The target, an anti-anti-sigma factor from Allokutzneria albata: MIRLPLSGVLNMASAPEVLRRVHRAVASAPRGTCVVLDLDDVVLLAAAGLTTLVAARQFGRAVGVPVRFVCTQPRLVKLIRQCGLEDELPVHHDAPTAVRGLPPAPRSPQ

The starting binder, a nanobody: EVQLVESGGGQVETGGSLRLSCQASGSLSGINLLAWFRQRPGKEREFVATIFQIGNLTTYGSSVKGRFTISRDNAKSTVYLQMNSLKPEDTAVYYCYAATTSSESWGQGTQVTVSS

Here is the predicted structure of the unmutated complex.
Amino acid sequence: MIRLPLSGVLNMASAPEVLRRVHRAVASAPRGTCVVLDLDDVVLLAAAGLTTLVAARQFGRAVGVPVRFVCTQPRLVKLIRQCGLEDELPVHHDAPTAVRGLPPAPRSPQ
Amino acid sequence: EVQLVESGGGQVETGGSLRLSCQASGSLSGINLLAWFRQRPGKEREFVATIFQIGNLTTYGSSVKGRFTISRDNAKSTVYLQMNSLKPEDTAVYYCYAATTSSESWGQGTQVTVSS
């Protein structure tokens, strides 16, 4: 997986840089790799921030690179649900849980 | 539910230019991202260019950056791909892609053929 920690305020002003980071990660991702956006250091998630995260996931889907989300902040998880976006932005408690939708890699010890 | 119709494909010599158009059924204001993908002969579909609604941010695949430009015209509900300095390896079927919050749509594709 490729982990992208996001921080600070996600709004109209910060959205282009977030999307550039996602584009680079998705474009460079090896086949079978997912990109995980970690929201635990996000302070404020404005309406444009929500749309940015949805667009990031849609881009990954179109390219064939899953984009997943990690967030433990109850306030942000609740905000996503209140906006009706729980299906578009499924949020996981941690990175291992976020990647479980992919086939597990073969175990190293045989 | 957004319907997309591509046009502007054709044959062109190496070094030439083409402009692809993709007209959407309805307003572009509900569309989070618009993109062009292509499928080269014997290859999987690959990313070419994207324009995000937020900030009108554009991004490009490394093989086309500097030669191709994506743009949109909201009044005409149309997205464009200006392709300059075309090479034989740009020969492909080009697909328009649109995603709303809840759905995604693909066009049927337009053929671009670049001769030596």
């Amino acid at each position: 997986m490729i982990r992208l920690p996001l921080s600070g305020v996600l709004n109209m002003a910060s959205a282009p840089e977030v999307l550039r980071r996602v584009h680079r990660a998705v474009a460079s991702a090896p086949r079978g790799t997912c990109v995980v956006l970690d929201l635990d250091d996000v302070v404020l998630l404005a309406a444009a921030g929500l749309t940015t995260l949805v667009a990031a996931r849609q881009f990954g889907r179109a390219v064939g690179v899953p984009v997943r989300f990690v967030c433990t902040q109850p306030r942000l998880v609740k905000l996503i649900r209140q906006c009706g976006l729980e299906d578009e932005l499924p949020v996981h408690h941690d990175a291992p849980t976020a990647v479980r939708g992919l086939p597990p890699a073969p175990r190293s010890p045989q | 539910e957004v319907q997309l119709v591509e046009s502007g494909g054709g044959q062109v010599e190496t070094g030439g230019s083409l402009r692809l158009s993709c007209q959407a059924s309805g307003s572009l204001s509900g569309i989070n991202l618009l993109a062009w993908f292509r499928q080269r002969p014997g290859k999987e579909r690959e990313f070419v260019a994207t324009i995000f609604q937020i900030g009108n941010l554009t991004t490009y695949g490394s093989s086309v950056k500097g030669r191709f430009t994506i743009s949109r015209d909201n009044a005409k509900s149309t997205v464009y791909l200006q392709m300059n300095s075309l090479k034989p390896e740009d020969t492909a079927v080009y697909y328009c892609y649109a995603a709303t919050t809840s759905s995604e749509s693909w066009g049927q594709g337009t053929q671009v053929t670049v001769s030596s």

The site is mostly helical. In the nanobody's CDR2, Phe52, Ile54 and Leu57 cover a largely nonpolar target surface that includes Ala15, Pro16, Leu19 and Ala55, while Thr59 hydrogen-bonds to target His23. CDR1 and CDR3 gather around target Gln58, and the framework rests against target Phe59, Ala62 and Val63. Numbering is sequential along each chain, with no antibody scheme applied.

All structures and binding effects here are computed predictions, not measurements. Each variant makes its substitutions in the reference, the best design so far, and is compared with it.

True or false: T100K strengthens predicted binding to the target. True, it improves, and this variant becomes the reference. CDR3 position 100 hydrogen-bonds to target Gln58 through its backbone, whether it holds threonine or lysine. The new contact is nearby, a hydrogen bond from binder Ser102 to target Glu88, so lysine may help indirectly by changing how the loop sits.

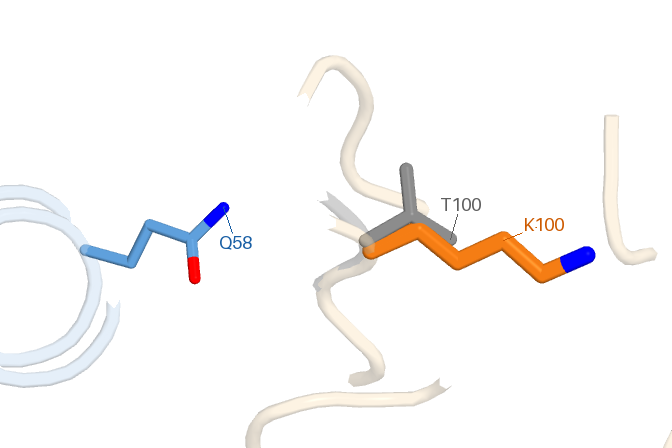
T100K beside target Gln58, with the old side chain gray, the new one orange and target residues blue. Here and below, any dashes link polar atoms that lie close in one sampled model; the text counts only contacts that most of the models share.

Does L57I+Y97S reduce predicted binding? Yes, sharply, and the reference stays. In the reference, CDR2 Leu57 lies against target Pro16, Leu19 and Arg20, and CDR3 Tyr97 against target Ala62. The variant has no reliable docking position, so its contacts cannot be read. Altered branching at 57, the missing ring at 97, or both could be responsible.

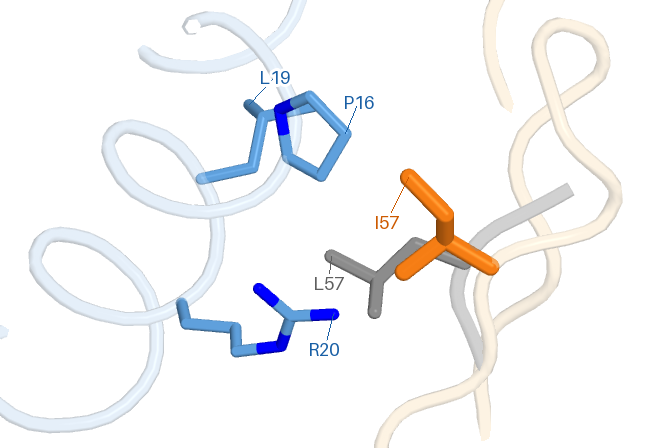
L57I, overlaid on the earlier design's pose, with target Pro16, Leu19 and Arg20.

Give a verdict on I54L: tighter, looser or the same predicted binding? Looser, so Ile54 stays. This CDR2 isoleucine touches target Ala15, Ala48, Thr51 and Thr52, and leucine keeps all but Ala48. The two side chains are equal in size and similarly hydrophobic, which suggests that shape matters among these small target residues.

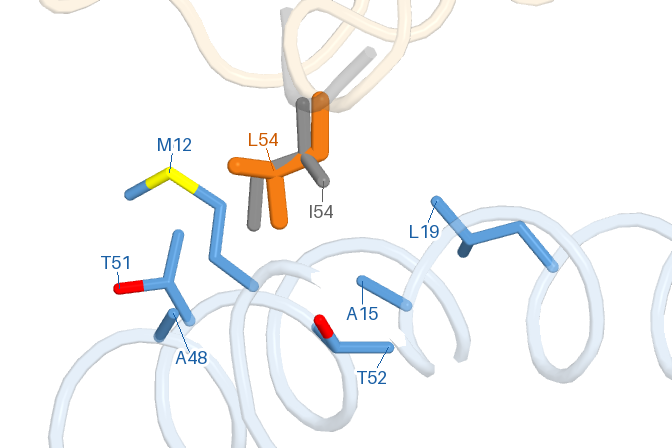
I54L among target Met12, Ala15, Ala48, Thr51 and Thr52.

Would L33R+L57R be preferred over the reference for engaging the target? No, the reference is predicted to bind far better. CDR1 Leu33 normally contacts target Ala55, Gln58 and Phe59, while Leu57 covers target Pro16, Leu19 and Arg20. With both replaced, no dependable complex emerges. Charges probably suit these largely nonpolar patches poorly, especially a positive one near Arg20, but the two effects cannot be separated.

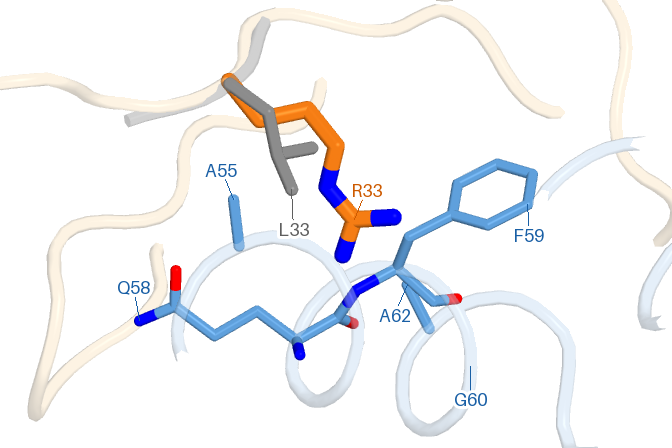
L33R, overlaid on the earlier design's pose, near target Ala55, Gln58 and Phe59.

True or false: Y97M improves modeled binding. False; it gets much weaker, and Tyr97 is retained. The tyrosine rests on target Ala62, whereas the methionine variant cannot be placed with confidence. So modest a contact hardly explains the loss. Since the serine-containing variant also fares badly, the rigid ring may support the binder's own surface as well.

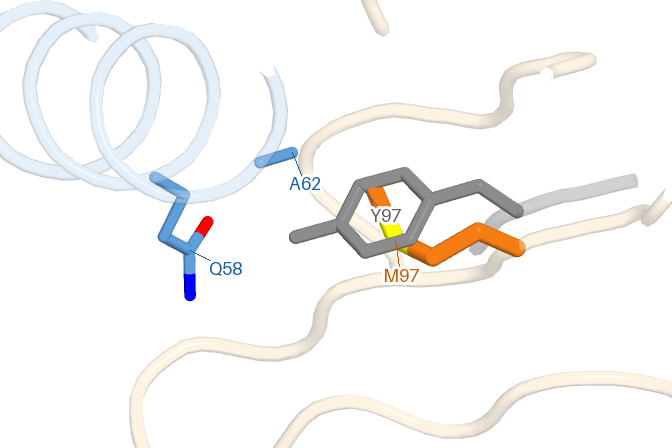
Y97M near target Gln58 and Ala62.

Does L33F reduce predicted binding? No, binding holds about level, and the reference is unchanged. Phenylalanine meets the same target residues as leucine: Ala55, Gln58 and Phe59. Meanwhile binder Ile54 trades target Ala48 for Met12 and Pro16. There appears to be room for a larger hydrophobic side chain, with no clear benefit in this background.

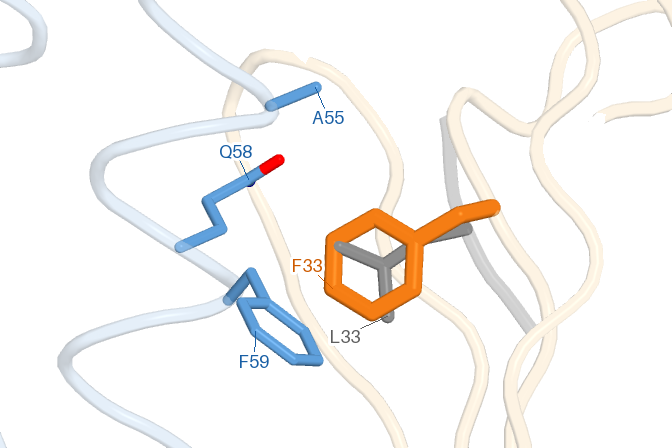
L33F against target Ala55, Gln58 and Phe59.

Is predicted binding with T101V tighter, looser or the same? About the same, so Thr101 stays. Valine replaces this CDR3 residue's hydroxyl with a methyl group and preserves its backbone hydrogen bond to target Gln58. Binder Asn32 picks up a contact with target Ala55. The hydroxyl seems to contribute little.

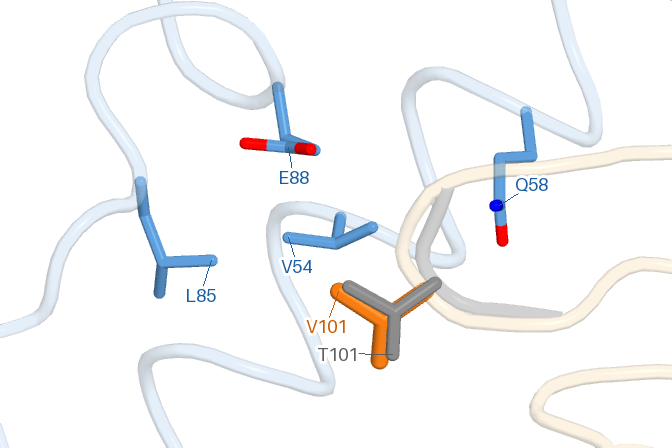
T101V with target Val54, Gln58, Leu85 and Glu88.

Would F52Y be preferred over the reference? Yes, it is predicted to bind better and becomes the new reference. CDR2 Phe52 touches target Leu19, Ala55 and Phe59. Tyrosine keeps Leu19 and Ala55 but exchanges Phe59 for His23, to which it also hydrogen-bonds. Binder Thr50 gains contact with target His23 and Phe59, although Asn32 and Leu33 let go of target Gln58. The likely advantage is a ring that still covers nonpolar surface while offering a hydroxyl to the histidine.

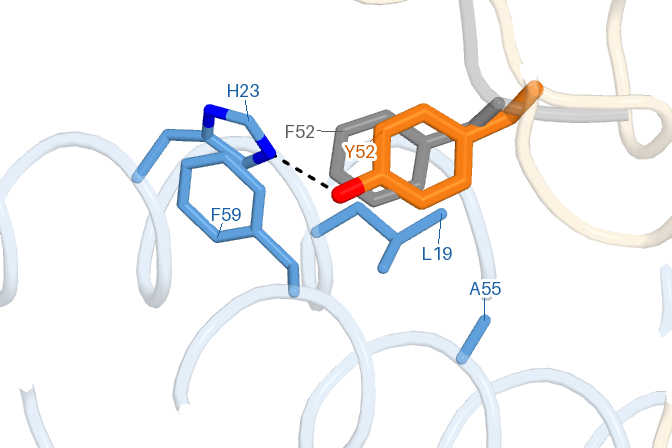
F52Y among target Leu19, His23, Ala55 and Phe59.

True or false: I54W+T101N strengthens predicted binding. False; it weakens greatly, and neither substitution is kept. Ile54 touches target Met12, Ala15 and Ala48 in this reference, while tryptophan keeps Met12 and moves onto Leu19, Thr51, Thr52 and Ala55. Asn101 preserves the backbone bond to target Gln58, but binder Lys100 loses its own, Ser102 loses target Glu88, and Leu57 loses target Arg20. The bulky ring may disturb the fit, though asparagine could share the blame.

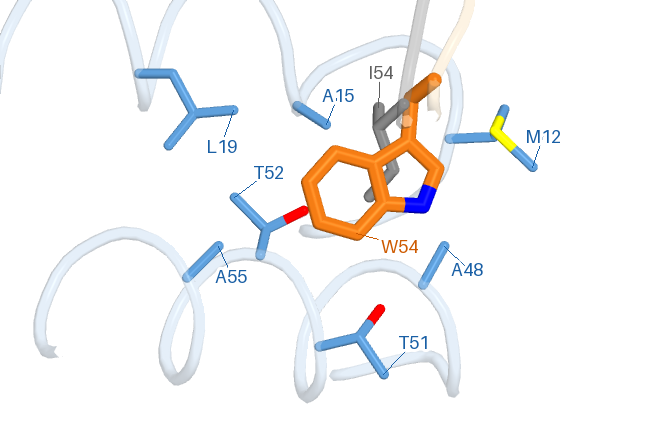
I54W with target Met12, Ala15, Leu19, Ala48, Thr51, Thr52 and Ala55.

Does L33F+S102G reduce predicted binding? No, it increases it, and both substitutions enter the reference. Leu33 now touches only target Phe59, and phenylalanine extends that to Ala55 and Gln58. In CDR3, glycine gives up serine's hydrogen bond to target Glu88. Binder Asn32 and Glu104 gain hydrogen bonds to target Gln58, and Thr101 reaches target Val54. Fuller packing and a more flexible loop may both help. L33F alone was neutral before Tyr52 arrived, so the credit cannot be assigned here.

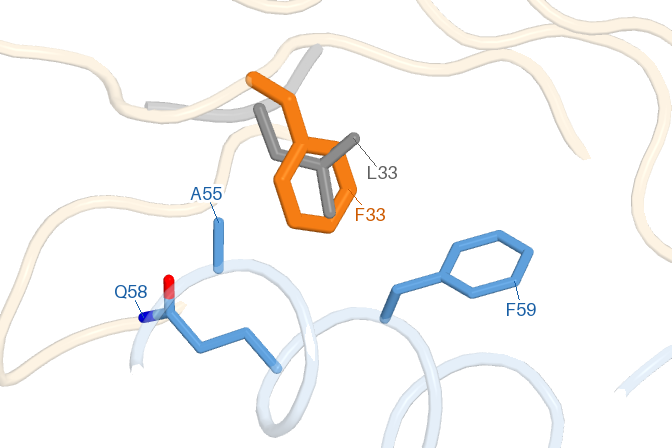
L33F beside target Ala55, Gln58 and Phe59.

Give a verdict on N32S+G102K: tighter, looser or the same in the model? Essentially the same, and the reference stands. Gly102 only grazes the target, whereas lysine forms a salt bridge with target Glu88 and a hydrogen bond to the backbone of target Gly84. In CDR1, the shorter serine loses Asn32's hydrogen bond to target Gln58, and binder Glu104 loses its bond there too. Gains and losses may cancel.

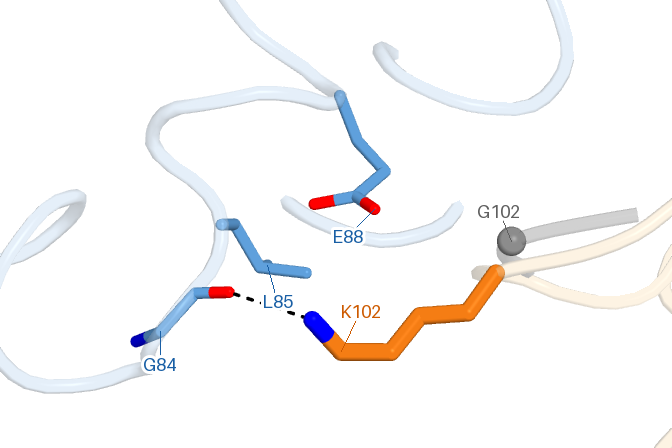
G102K near target Gly84, Leu85 and Glu88.

Would G102R+E104Q be preferred over the reference? No; neither is predicted to bind appreciably better, so the reference remains. Arginine, unlike glycine, reaches target Glu88 and the Gly84 backbone. CDR3 Glu104 has a hydrogen bond to target Gln58 and a salt bridge with target Arg61, but neutral glutamine merely brushes Arg61. The framework salt bridge from Glu44 to target Arg31 also goes. Glutamate at 104 seems dispensable, at least alongside Arg102.

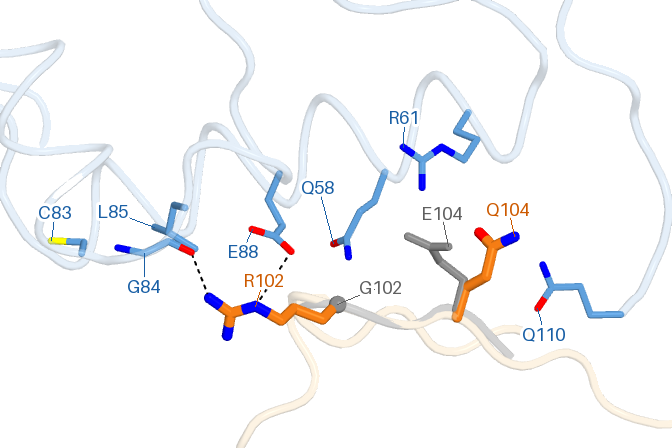
G102R+E104Q with target Gln58, Arg61, Gly84 and Glu88.

True or false: G102P strengthens computed binding. False; it becomes far weaker, and Gly102 stays. Neither residue makes much contact itself. With proline, however, binder Lys100 loses its backbone bond to target Gln58, Thr101 leaves target Val54, and Thr50 leaves target Phe59. Since serine, lysine and arginine are all accommodated here, proline's constrained backbone is a likelier problem than its bulk.

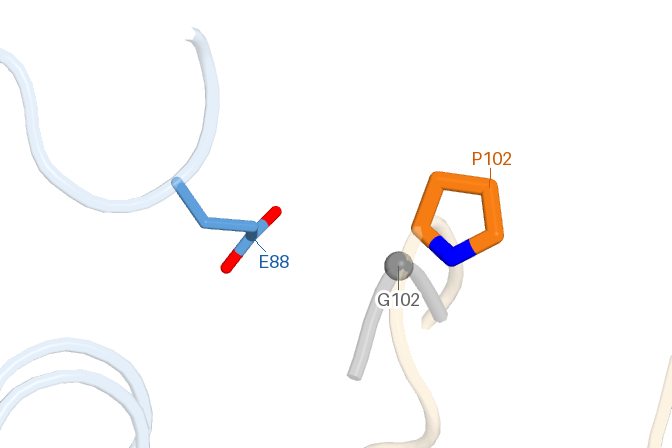
G102P beside target Glu88.

Does L57D+E104T reduce predicted binding? Yes, by a wide margin, and both are discarded. Aspartate forms a salt bridge with target Arg20 but abandons leucine's packing on Pro16, Leu19 and Arg20. Threonine loses Glu104's bonds to target Gln58 and Arg61, and binder Thr59 no longer hydrogen-bonds to target His23. The tolerance of Gln104 casts suspicion on position 57, without clearing threonine.

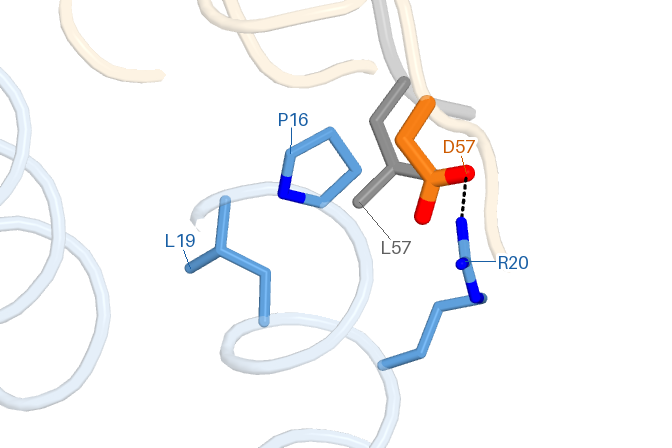
L57D with target Pro16, Leu19 and Arg20.

Should K100N give tighter, looser or the same predicted binding? Much looser, so Lys100 is kept. The backbone hydrogen bond to target Gln58 survives, but binder Thr101 loses target Val54, Glu104 loses its bond to Gln58, and Thr50 loses target Phe59. Lysine outperforms both threonine and asparagine, perhaps because its length or charge favors a useful loop arrangement. Its own contacts do not reveal why.

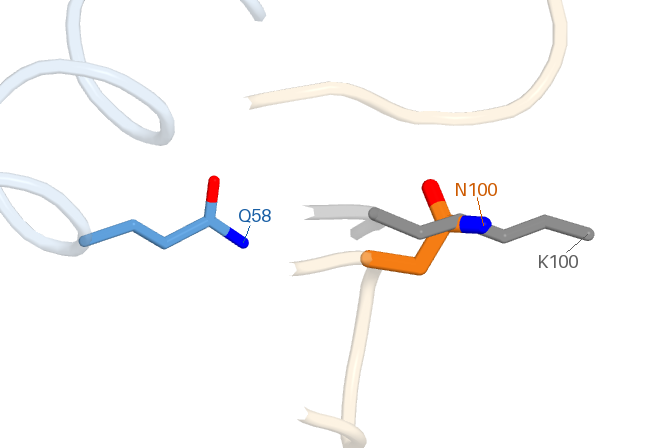
K100N next to target Gln58.

Would L57G+K100Y be preferred for engaging the target? No, the reference is expected to bind far better and remains in place. Glycine has no side chain to cover target Pro16, Leu19 and Arg20, and makes no lasting contact. Tyr100 keeps the backbone bond to target Gln58, yet binder Thr59 loses its bond to target His23 and Thr101 loses target Val54. New contacts, including binder Arg45 with target Pro109, apparently do not compensate. Either substitution could cause the decline.

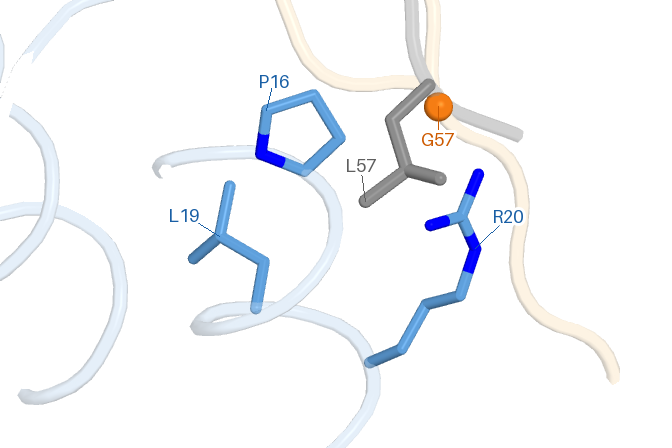
L57G near target Pro16, Leu19 and Arg20.

True or false: Y52I improves predicted binding. False; it falls steeply, and Tyr52 stays. Isoleucine still touches target Leu19 and His23 and adds Arg20, but it loses Ala55 and cannot hydrogen-bond to the histidine. Binder Thr59 loses its His23 bond too. With tyrosine also ahead of phenylalanine, this position appears to want the ring and hydroxyl together.

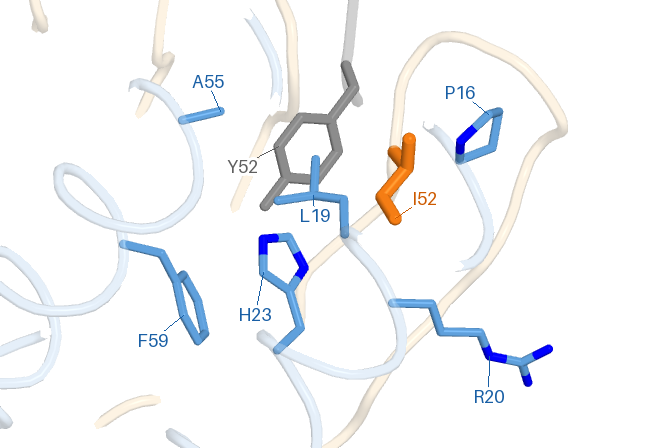
Y52I among target Leu19, Arg20, His23 and Ala55.

Does E104R reduce modeled binding? Yes, greatly, so Glu104 is retained. Glutamate pairs with target Arg61 and hydrogen-bonds to Gln58, whereas arginine brings a like charge up against Arg61. The binder shifts, losing its contacts from Thr50 to target Phe59 and from Thr101 to target Val54. Because neutral glutamine was tolerated alongside Arg102, repulsion probably matters more than the missing salt bridge.

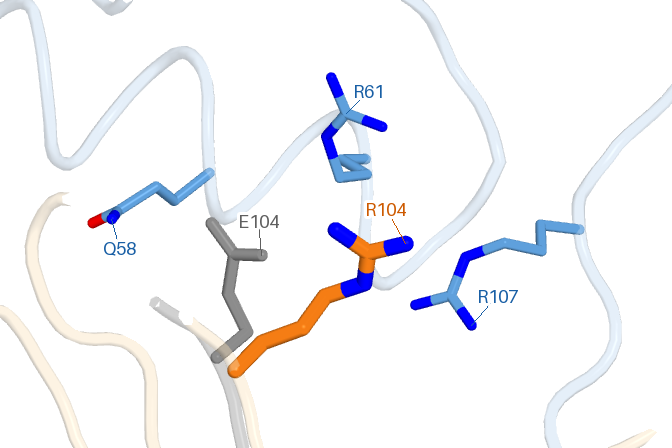
E104R with target Gln58 and Arg61.

Give a verdict on G102R alone: tighter, looser or the same predicted binding? About the same, leaving the reference unchanged. Where glycine hardly touches the target, arginine again bridges to Glu88 and bonds to the Gly84 backbone. Binder Thr101 loses target Val54, however, and Glu104 loses its bond to target Gln58. The new bonds may be offset by these losses or by the cost of ordering a long side chain.

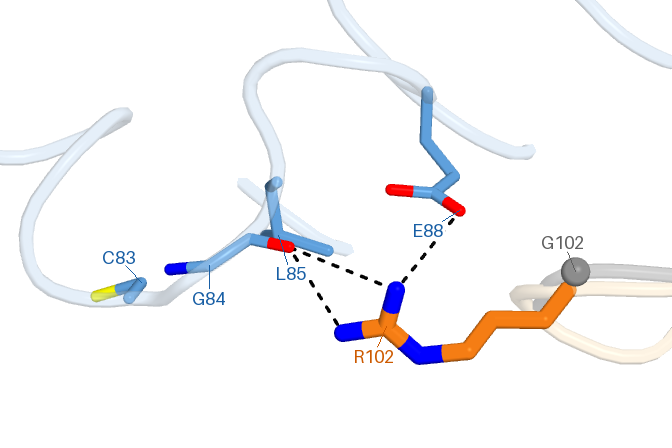
G102R beside target Gly84, Leu85 and Glu88.

The best design overall carries L33F+F52Y+T100K+S102G. It has a confidently modeled interface and is predicted to bind far better than the starting nanobody.

Its sequence: EVQLVESGGGQVETGGSLRLSCQASGSLSGINFLAWFRQRPGKEREFVATIYQIGNLTTYGSSVKGRFTISRDNAKSTVYLQMNSLKPEDTAVYYCYAAKTGSESWGQGTQVTVSS

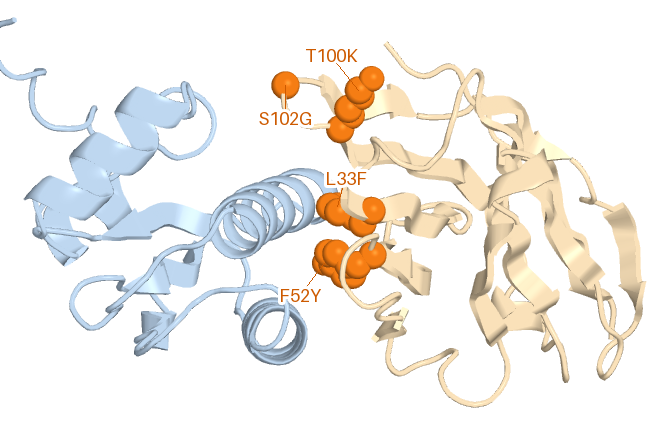
The whole final complex, with the target pale blue, the binder pale orange and the side chains that differ from the start as orange spheres.

The predictions favor a binder that covers this target's nonpolar helical surface with well-fitted side chains and hydrogen-bonds to its His23 and Gln58. In CDR2, that means tyrosine at 52 to span target Leu19, His23 and Ala55, and isoleucine at 54 to fit near target Ala15 and Ala48. Leucine at 57 covers target Pro16, Leu19 and Arg20; every variant replacing it fares much worse, though each also carries another substitution. Position 33 suits a hydrophobic residue against target Phe59, with phenylalanine in the best design, and position 97 favors tyrosine beside target Ala62.

In CDR3, the models favor lysine at 100 and a loop that can bring its backbone to target Gln58. Position 102 accepts glycine, lysine or arginine, but a salt bridge to target Glu88 brings no net predicted gain. Position 104 suits glutamate opposite target Arg61, with glutamine tolerated alongside Arg102. The predictions argue against proline at 102, a positive charge at 104, loss of the ring at 52 or 97 and, less certainly, great bulk at 54 or charges on the nonpolar patches at 33 and 57.